# Side-chain changes in a minibinder against allograft inflammatory factor 1

Target, allograft inflammatory factor 1: GGKAFGLLKARQERRLAEINREFLCDQKYSDEENLPEKLAAFKEKYMEFDLNNEGEIDLMSLKRMMEKLGVPKTHLEMKKMIAEVTGGVSDTISYRDFVNMMLGKRSAVLKLVMMFEGKANESSPKPVGPPPERDIASLP

Starting binder, 79 residues: SEELREMLREWQEYLRYLRKELVLAQMALEFYQEEYEEHGTTRALLRIKFFMSRIRDLKRQIRESKRQIERVERALAAQ

The two are predicted to dock like this:
């Protein structure tokens, strides 16, 4: 039920946080600007997918995300997207693959989808507003 | 109080959202700056302008959100 699903998501999140700590200590990425903030954002974006039992993005995960974003893809297109990210060696996108895609210079279809989510074509930002202001002096 | 702690959670969650949006906007800006240098398209130029404005707005909102968090934290410490 909901508790078992919540425990799975908590375990997945903890694993990604551990991987982020590895990236932060890796000399290969020592010159990357704002790496802690980038990794935090990448973890949140990766967790937006319906990850499989192994905690990775599979074809169904990708399909559901594309539908959620309103940009459905064919089965073949999605297989190409996965292969583009993994170099063709895996049927699933690991978090390490995802981070390397997001930090890499090459244009990947999934990277562009993750960066844009429709925002570049809008004249105003998506309305997620600040919390309501409350008068602190009136609180107990 | 419980109300102050709820306010703090709300502002912290909003700040987390804004930081994520800022990172993504900065990456988008860099991408379109490179695209414009390579190909010079009007589309890339318009997207550069869009993301520059969005980044400015996000940074302003982050500063305000941090200020609200500090205000609530001070109120909690006074209890």
């Amino acid at each position: 039920g909901g508790k078992a699903f919540g425990l799975l998501k908590a375990r997945q999140e903890r694993r990604l946080a551990e991987i982020n700590r590895e990236f932060l200590c890796d000399q290969k990425y020592s010159d990357e600007e704002n790496l802690p903030e980038k990794l935090a954002a990448f973890k949140e974006k990766y967790m937006e997918f319906d990850l499989n039992n192994e905690g990775e993005i599979d074809l169904m995960s990708l399909k559901r995300m594309m539908e959620k974003l309103g940009v459905p893809k064919t089965h073949l297109e999605m297989k190409k997207m996965i292969a583009e990210v993994t170099g063709g060696v895996s049927d699933t996108i690991s978090y390490r693959d995802f981070v390397n895609m997001m930090l890499g210079k090459r244009s990947a279809v999934l990277k562009l989808v993750m960066m844009f989510e429709g925002k570049a074509n809008e004249s105003s930002p998506k309305p997620v507003g600040p919390p309501p202001e409350r008068d602190i002096a009136s609180l107990p | 109080s419980e109300e102050l702690r709820e306010m703090l959670r709300e502002w912290q969650e909003y700040l987390r959202y804004l930081r994520k949006e800022l990172v993504l906007a900065q990456m988008a800006l860099e991408f379109y700056q490179e695209e414009y240098e390579e190909h010079g398209t009007t589309r890339a130029l318009l997207r550069i302008k869009f993301f520059m404005s969005r980044i400015r707005d996000l940074k302003r909102q982050i500063r305000e959100s941090k200020r609200q968090i500090e205000r609530v934290e001070r109120a909690l410490a006074a209890q």

The target site combined helical surfaces, around E37–K45 and K111–F116, with a proline-rich stretch, mostly loop, from K126 to P140. All structures and binding effects here came from computation, not experiment. Each variant was built on the best design so far, called the baseline.

## F51Y/S65A/V72I

With F51Y/S65A/V72I, predicted binding was indistinguishable from the baseline. The starting design had no reliable placement on the target, leaving no earlier contacts to compare. On the binder's second helix, Y51 grazed target F116, I72 grazed target I136, and A65 made no lasting contact. The changes were dropped.

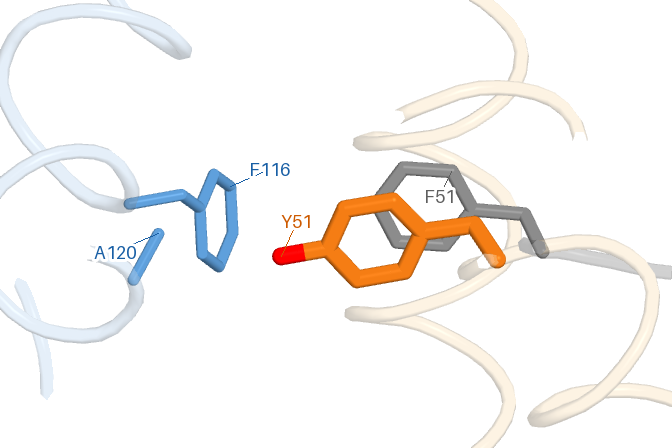
F51Y near target F116 and A120, with the old side chain gray, the new one orange and target residues blue. In every panel, a dashed line is a polar contact in that particular model; some don't hold up in repeat predictions, and the text doesn't count them.

## E3D/Y14A/F31M

Carrying E3D/Y14A/F31M, the binder was predicted to bind like the baseline. Along its first helix, flexible M31 lay against target K111 and L112, small A14 just reached target P130, and D3 found no regular partner. These contacts brought no net gain, so the starting design stayed.

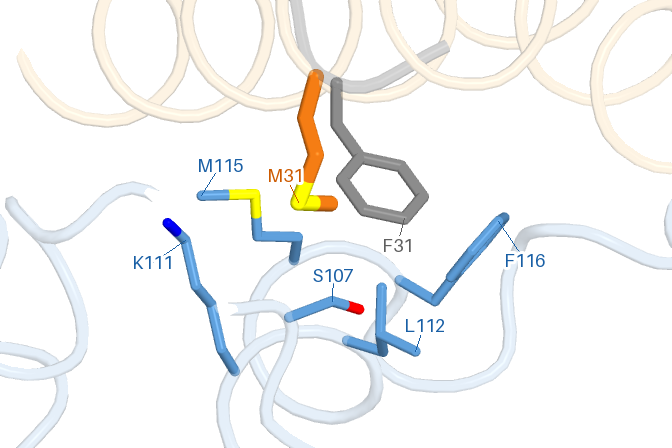
F31M among target K111, L112, M115 and F116.

## W11L/R71E

The W11L/R71E variant underperformed the baseline in modelled binding and was discarded. It removed a large aromatic ring from the first helix and reversed a charge on the second. Neither design had a dependable pose, so contacts could not explain the loss.

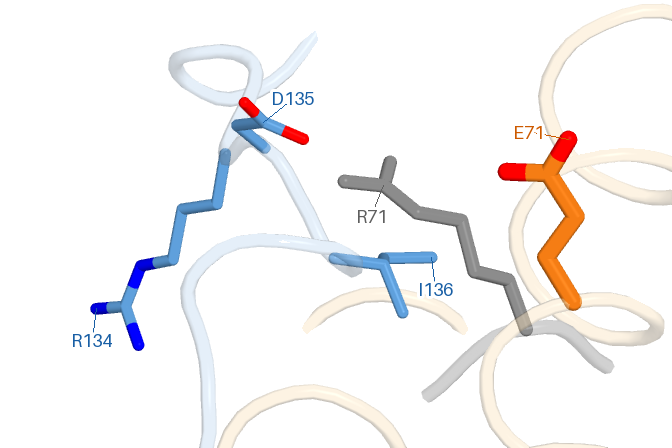
R71E near target R134, D135 and I136.

## S1T/F31I

Carrying S1T/F31I, the binder was expected to be about as strong as the baseline. The changes added a methyl group at the N-terminal residue and replaced a first-helix ring with a branched side chain. Placement remained uncertain, and neither was kept.

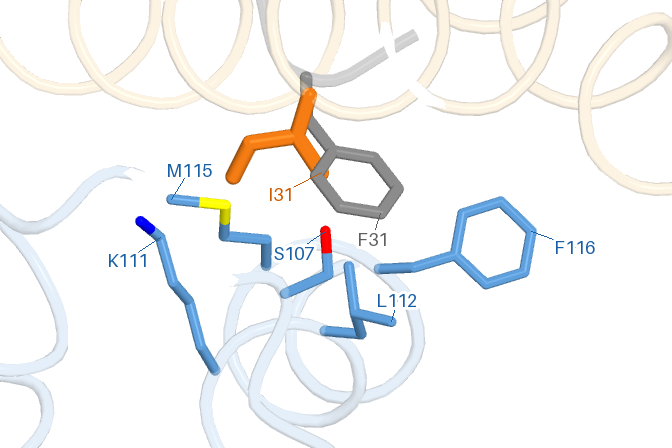
F31I among target K111, L112, M115 and F116.

## E6R/A28V/F50H

For E6R/A28V/F50H, computed binding was much like the baseline's. A charge reversal and extra bulk on the first helix, with a more polar ring on the second, still gave no well-defined complex. The baseline stood.

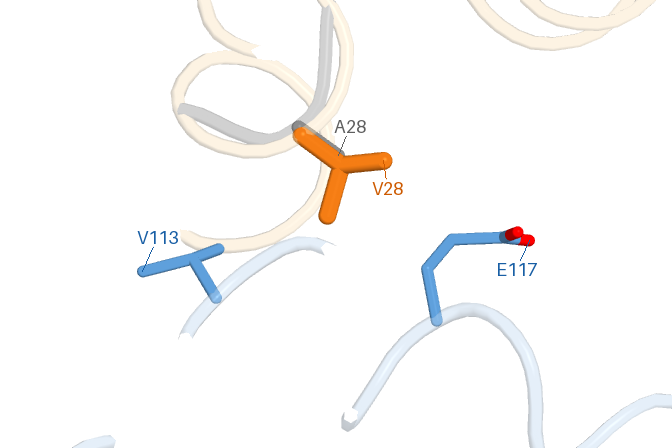
A28V near target V113 and E117, with the old binder overlaid on the new pose.

## E6W

Carrying E6W, the binder was predicted to bind as the baseline did. Replacing a first-helix carboxylate with an indole offered more nonpolar surface, but the pose stayed unresolved and the change was dropped.

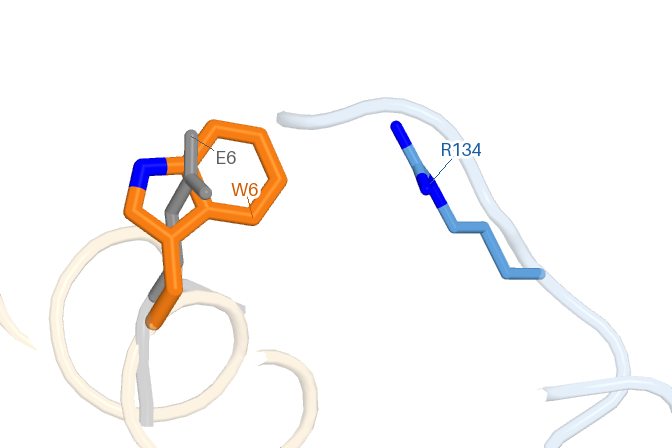
E6W near target R134.

## Y14I/V23K

The Y14I/V23K variant outperformed the baseline in predicted binding and replaced it. A defined pose now appeared, although these first-helix residues contributed little contact: I14 brushed target P131, and K23 had no consistent partner. Their contacts alone did not explain the gain.

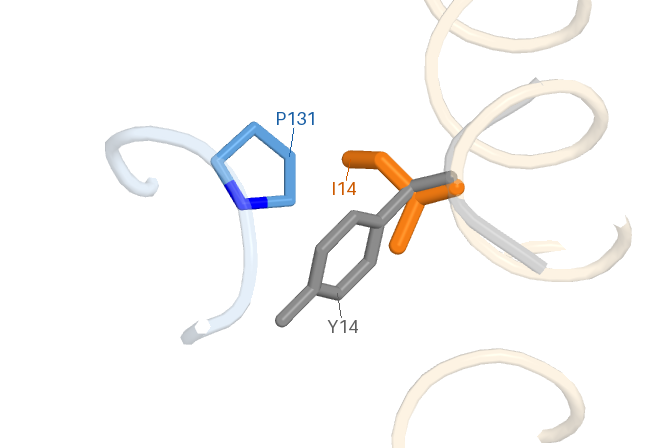
Y14I near target P131, with the old binder overlaid on the new pose.

## I14Y

Carrying I14Y, the binder was expected to be stronger than the baseline. Where isoleucine had only brushed target P131, tyrosine lay along target V128, G129, P130 and P131. Aromatic faces pack well against proline rings and the exposed backbone of glycine, which plausibly explained the improvement. Binder F31 and T41 also gained contacts with target V71 and G70, respectively.

This became the baseline. It differed from the start only by V23K, so that change was beneficial by itself in the starting background.

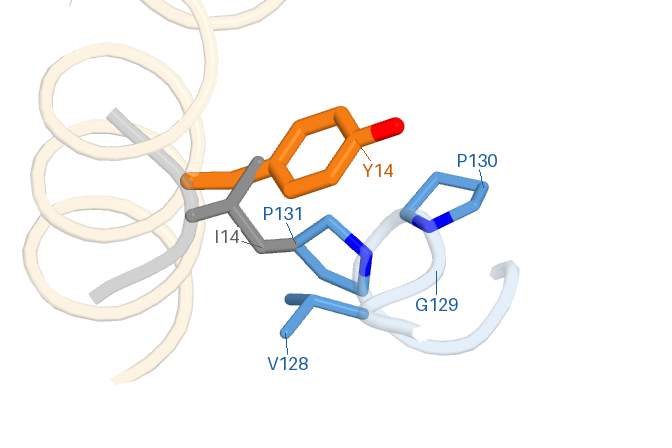
I14Y beside target V128, G129, P130 and P131.

## K23V/V72I

With K23V/V72I, predicted binding was far looser than the baseline's. Unlike the lysine, V23 rested against target E37 and K38, while binder position 72 still only skimmed target I136. The binder shifted: M27 left target F116 for F42 and M102, A28 left target F116 for M115, and F31 lost target V71.

This rejected variant was simply the starting sequence plus V72I, so the loss probably reflected giving up the benefit of K23.

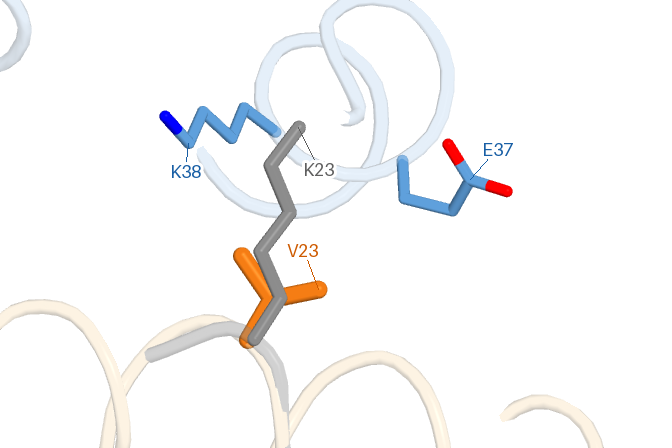
K23V near target E37 and K38, with the old binder overlaid on the new pose.

## K20T/K23V/S65A

Carrying K20T/K23V/S65A, the binder was predicted to bind better than the baseline. Neither first-helix lysine had held a steady contact, but T20 now met target A41 and K45, and V23 met target E37, K38 and A41. Binder position 65 remained out of contact. As the pose shifted, binder R16 reached target E44, L24 reached target K45, and M27 moved from target F116 to F42. Binder F31 lost target V71 and V113.

K23V had thus appeared in both a large loss and a gain. One reading is that short threonine at position 20 let the two helices fit together, making valine useful, although K20T was never tested alone. All three changes were carried forward.

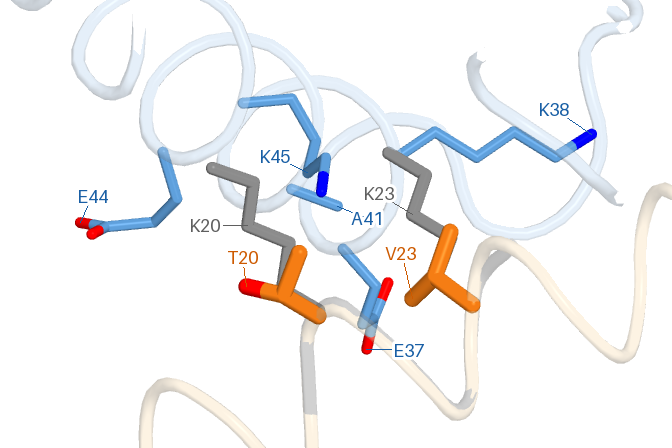
K20T/K23V by target E37, K38, A41, E44 and K45, with the old binder overlaid on the new pose.

## E3Y/Y14K/T20H

The E3Y/Y14K/T20H variant fell far below the baseline in modelled binding and was discarded. Binder E3 had formed a salt bridge with target R134 and touched L139, whereas Y3 did neither. K14 kept only target V128 from the loop that tyrosine had covered, and binder E10 lost target P131. Bulkier H20 contacted target A40, A41 and E44, but no longer K45. A weakened hold on the loop was a likely cause, though the three effects could not be separated.

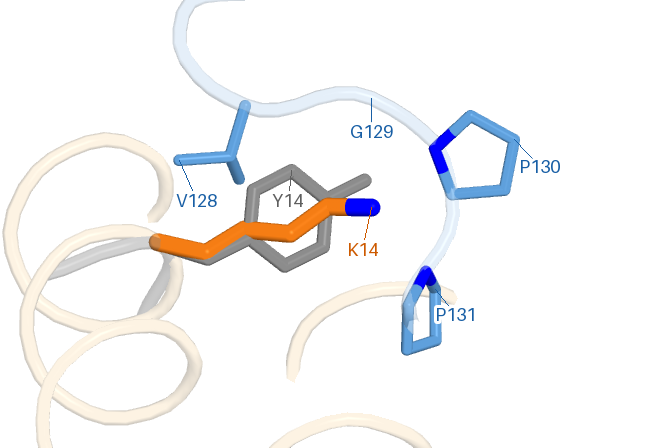
Y14K beside target V128, G129, P130 and P131.

## F31R/Y32F

Carrying F31R/Y32F, the binder was expected to be no different in strength from the baseline. Binder F31 had packed against target L112 and F116, while R31 instead hydrogen-bonded to target S107, perhaps an even trade. F32 retained tyrosine's contact with target F116, suggesting that the ring mattered more than the hydroxyl. Neither change was kept.

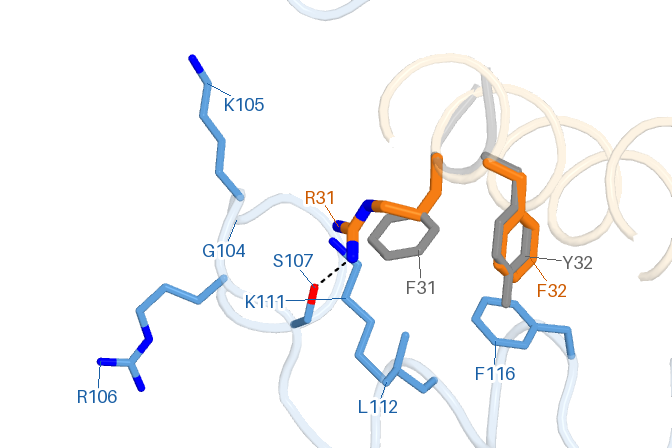
F31R/Y32F near target S107, K111, L112 and F116.

## E13H/F51Y

With E13H/F51Y, predicted binding was tighter than the baseline's, and both changes were kept. Binder position 13 had no stable target contact before or after, and either ring at position 51 leaned on target F116. Binder R16 also slipped to a glancing contact with target E44. The contacts did not account for the gain, and neither change could be credited alone.

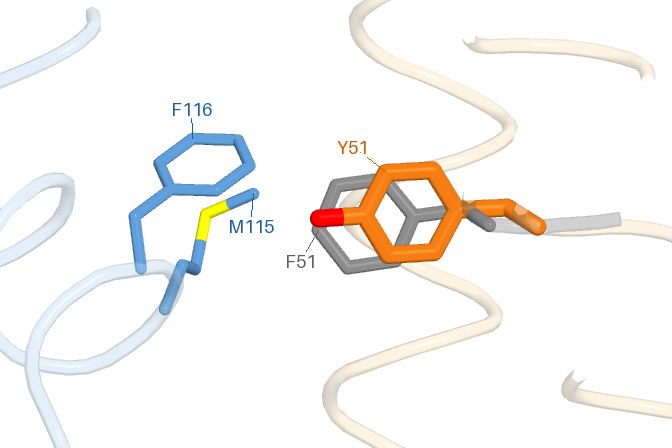
F51Y near target M115 and F116.

## V23R/M27H

Carrying V23R/M27H, the binder was predicted to bind far worse than the baseline. R23 lost valine's contacts with target E37, K38 and A41. M27 had nestled among target F42, M102 and M115, whereas H27 lay against target L112 and F116. A rigid, polar ring probably suited that hydrophobic cluster less well than flexible methionine.

The pose moved, pulling binder T20 and L24 off target K45. New interactions, including a salt bridge from binder E35 to target K73, evidently did not compensate, and the baseline stayed.

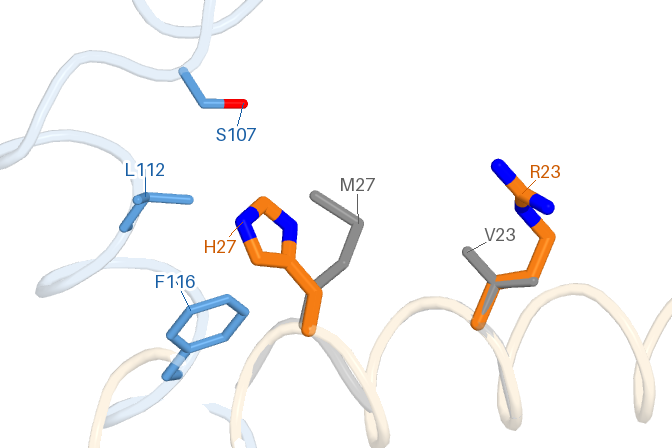
V23R/M27H with target S107, L112 and F116, the old binder overlaid on the new pose.

## W11M/E21A/A28K

The W11M/E21A/A28K variant greatly underperformed the baseline in computed binding and was rejected. Previously, W11 had packed against target P130 and P131, E21 had formed a salt bridge with target K119, and A28 had sat against target F116. Afterwards the binder could not be placed reliably. Losing the ring, losing the ion pair or crowding a lysine against phenylalanine could each have contributed.

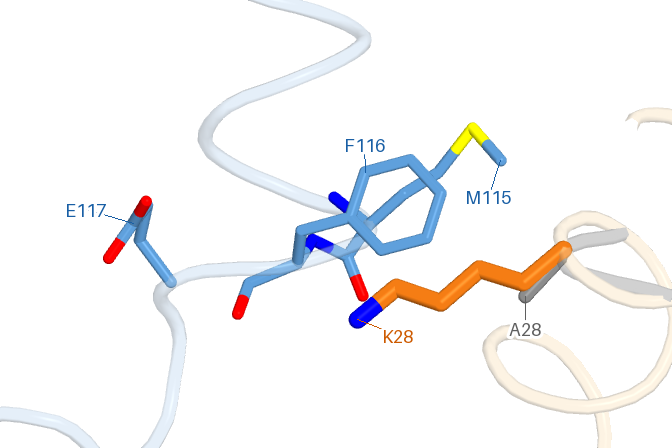
A28K near target M115, F116 and E117, with the variant overlaid on the earlier pose.

## M7D/Y17D/V23Q

Carrying M7D/Y17D/V23Q, the binder was expected to be much weaker than the baseline, which was retained. M7 had lain against target R134, Y17 against target K126, and V23 against target E37, K38 and A41. The variant had no trustworthy pose. Aspartate might seem a natural partner for arginine or lysine, but their long hydrocarbon stems also offer packing surface, which a short carboxylate would probably cover poorly. V23Q may have shared the blame.

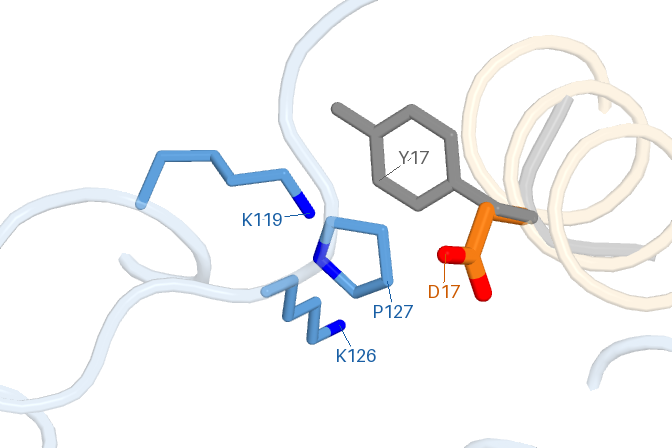
Y17D near target K119, K126 and P127, with the variant overlaid on the earlier pose.

## R16N

With R16N, predicted binding was far looser than the baseline's, and the change was dropped. Arginine had only grazed target E44, while asparagine both packed against it and formed a hydrogen bond, so the contacts did not explain the loss. Possible causes included losing a positive charge near that glutamate and asparagine's poorer tendency to form helices.

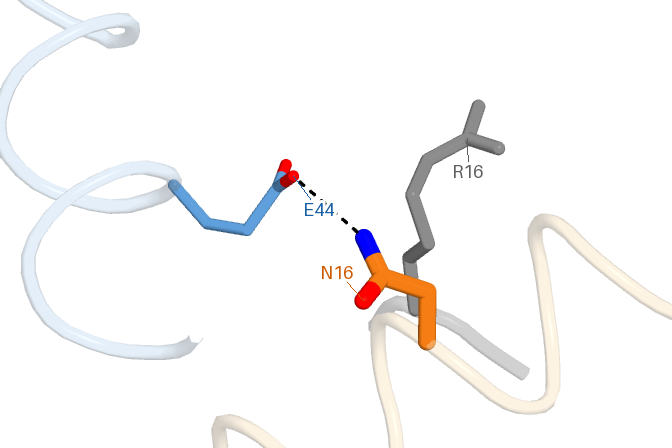
R16N beside target E44.

## The final design and what the target wants

The best design was the baseline reached with E13H/F51Y. It differed from the start by E13H/K20T/F51Y/S65A, with far better predicted binding and a confidently modelled interface.

Final binder: SEELREMLREWQHYLRYLRTELVLAQMALEFYQEEYEEHGTTRALLRIKFYMSRIRDLKRQIREAKRQIERVERALAAQ

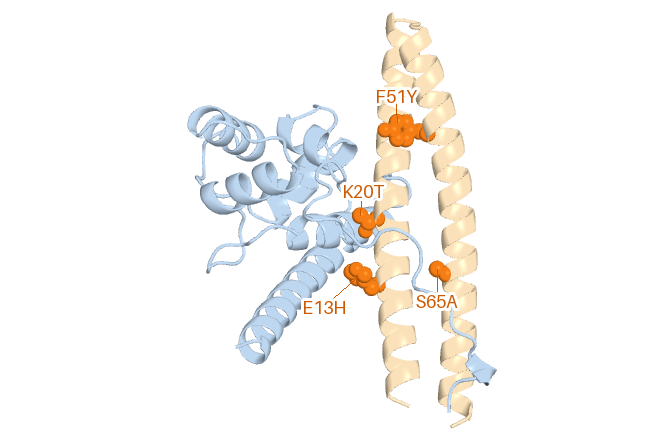
The whole final complex, with the target pale blue, the binder pale orange and side chains that differ from the start as orange spheres.

The predictions favored a binder whose first helix carried most of the interface. Facing the target loop, they favored aromatic W11 and Y14 against target P130 and P131, with M7 and Y17 packing against target R134 and K126. Acidic E3 and E10 paired with target R134, and E21 with target K119.

Facing the target helices, they favored compact T20 and V23 together near target A41, L24 against target K45, and hydrophobic M27 among target F42, M102 and M115. Small A28 and aromatic residues at binder positions 31, 32 and 51 surrounded target F116, although F31R/Y32F was tolerated.

Single changes supported tyrosine over isoleucine at position 14 and arginine over asparagine at 16. Less certainly, because the changes came in groups, the predictions favored keeping the salt bridges and loop-facing rings, and avoiding larger or more polar side chains at positions 7, 20, 23, 27 and 28 in this pose.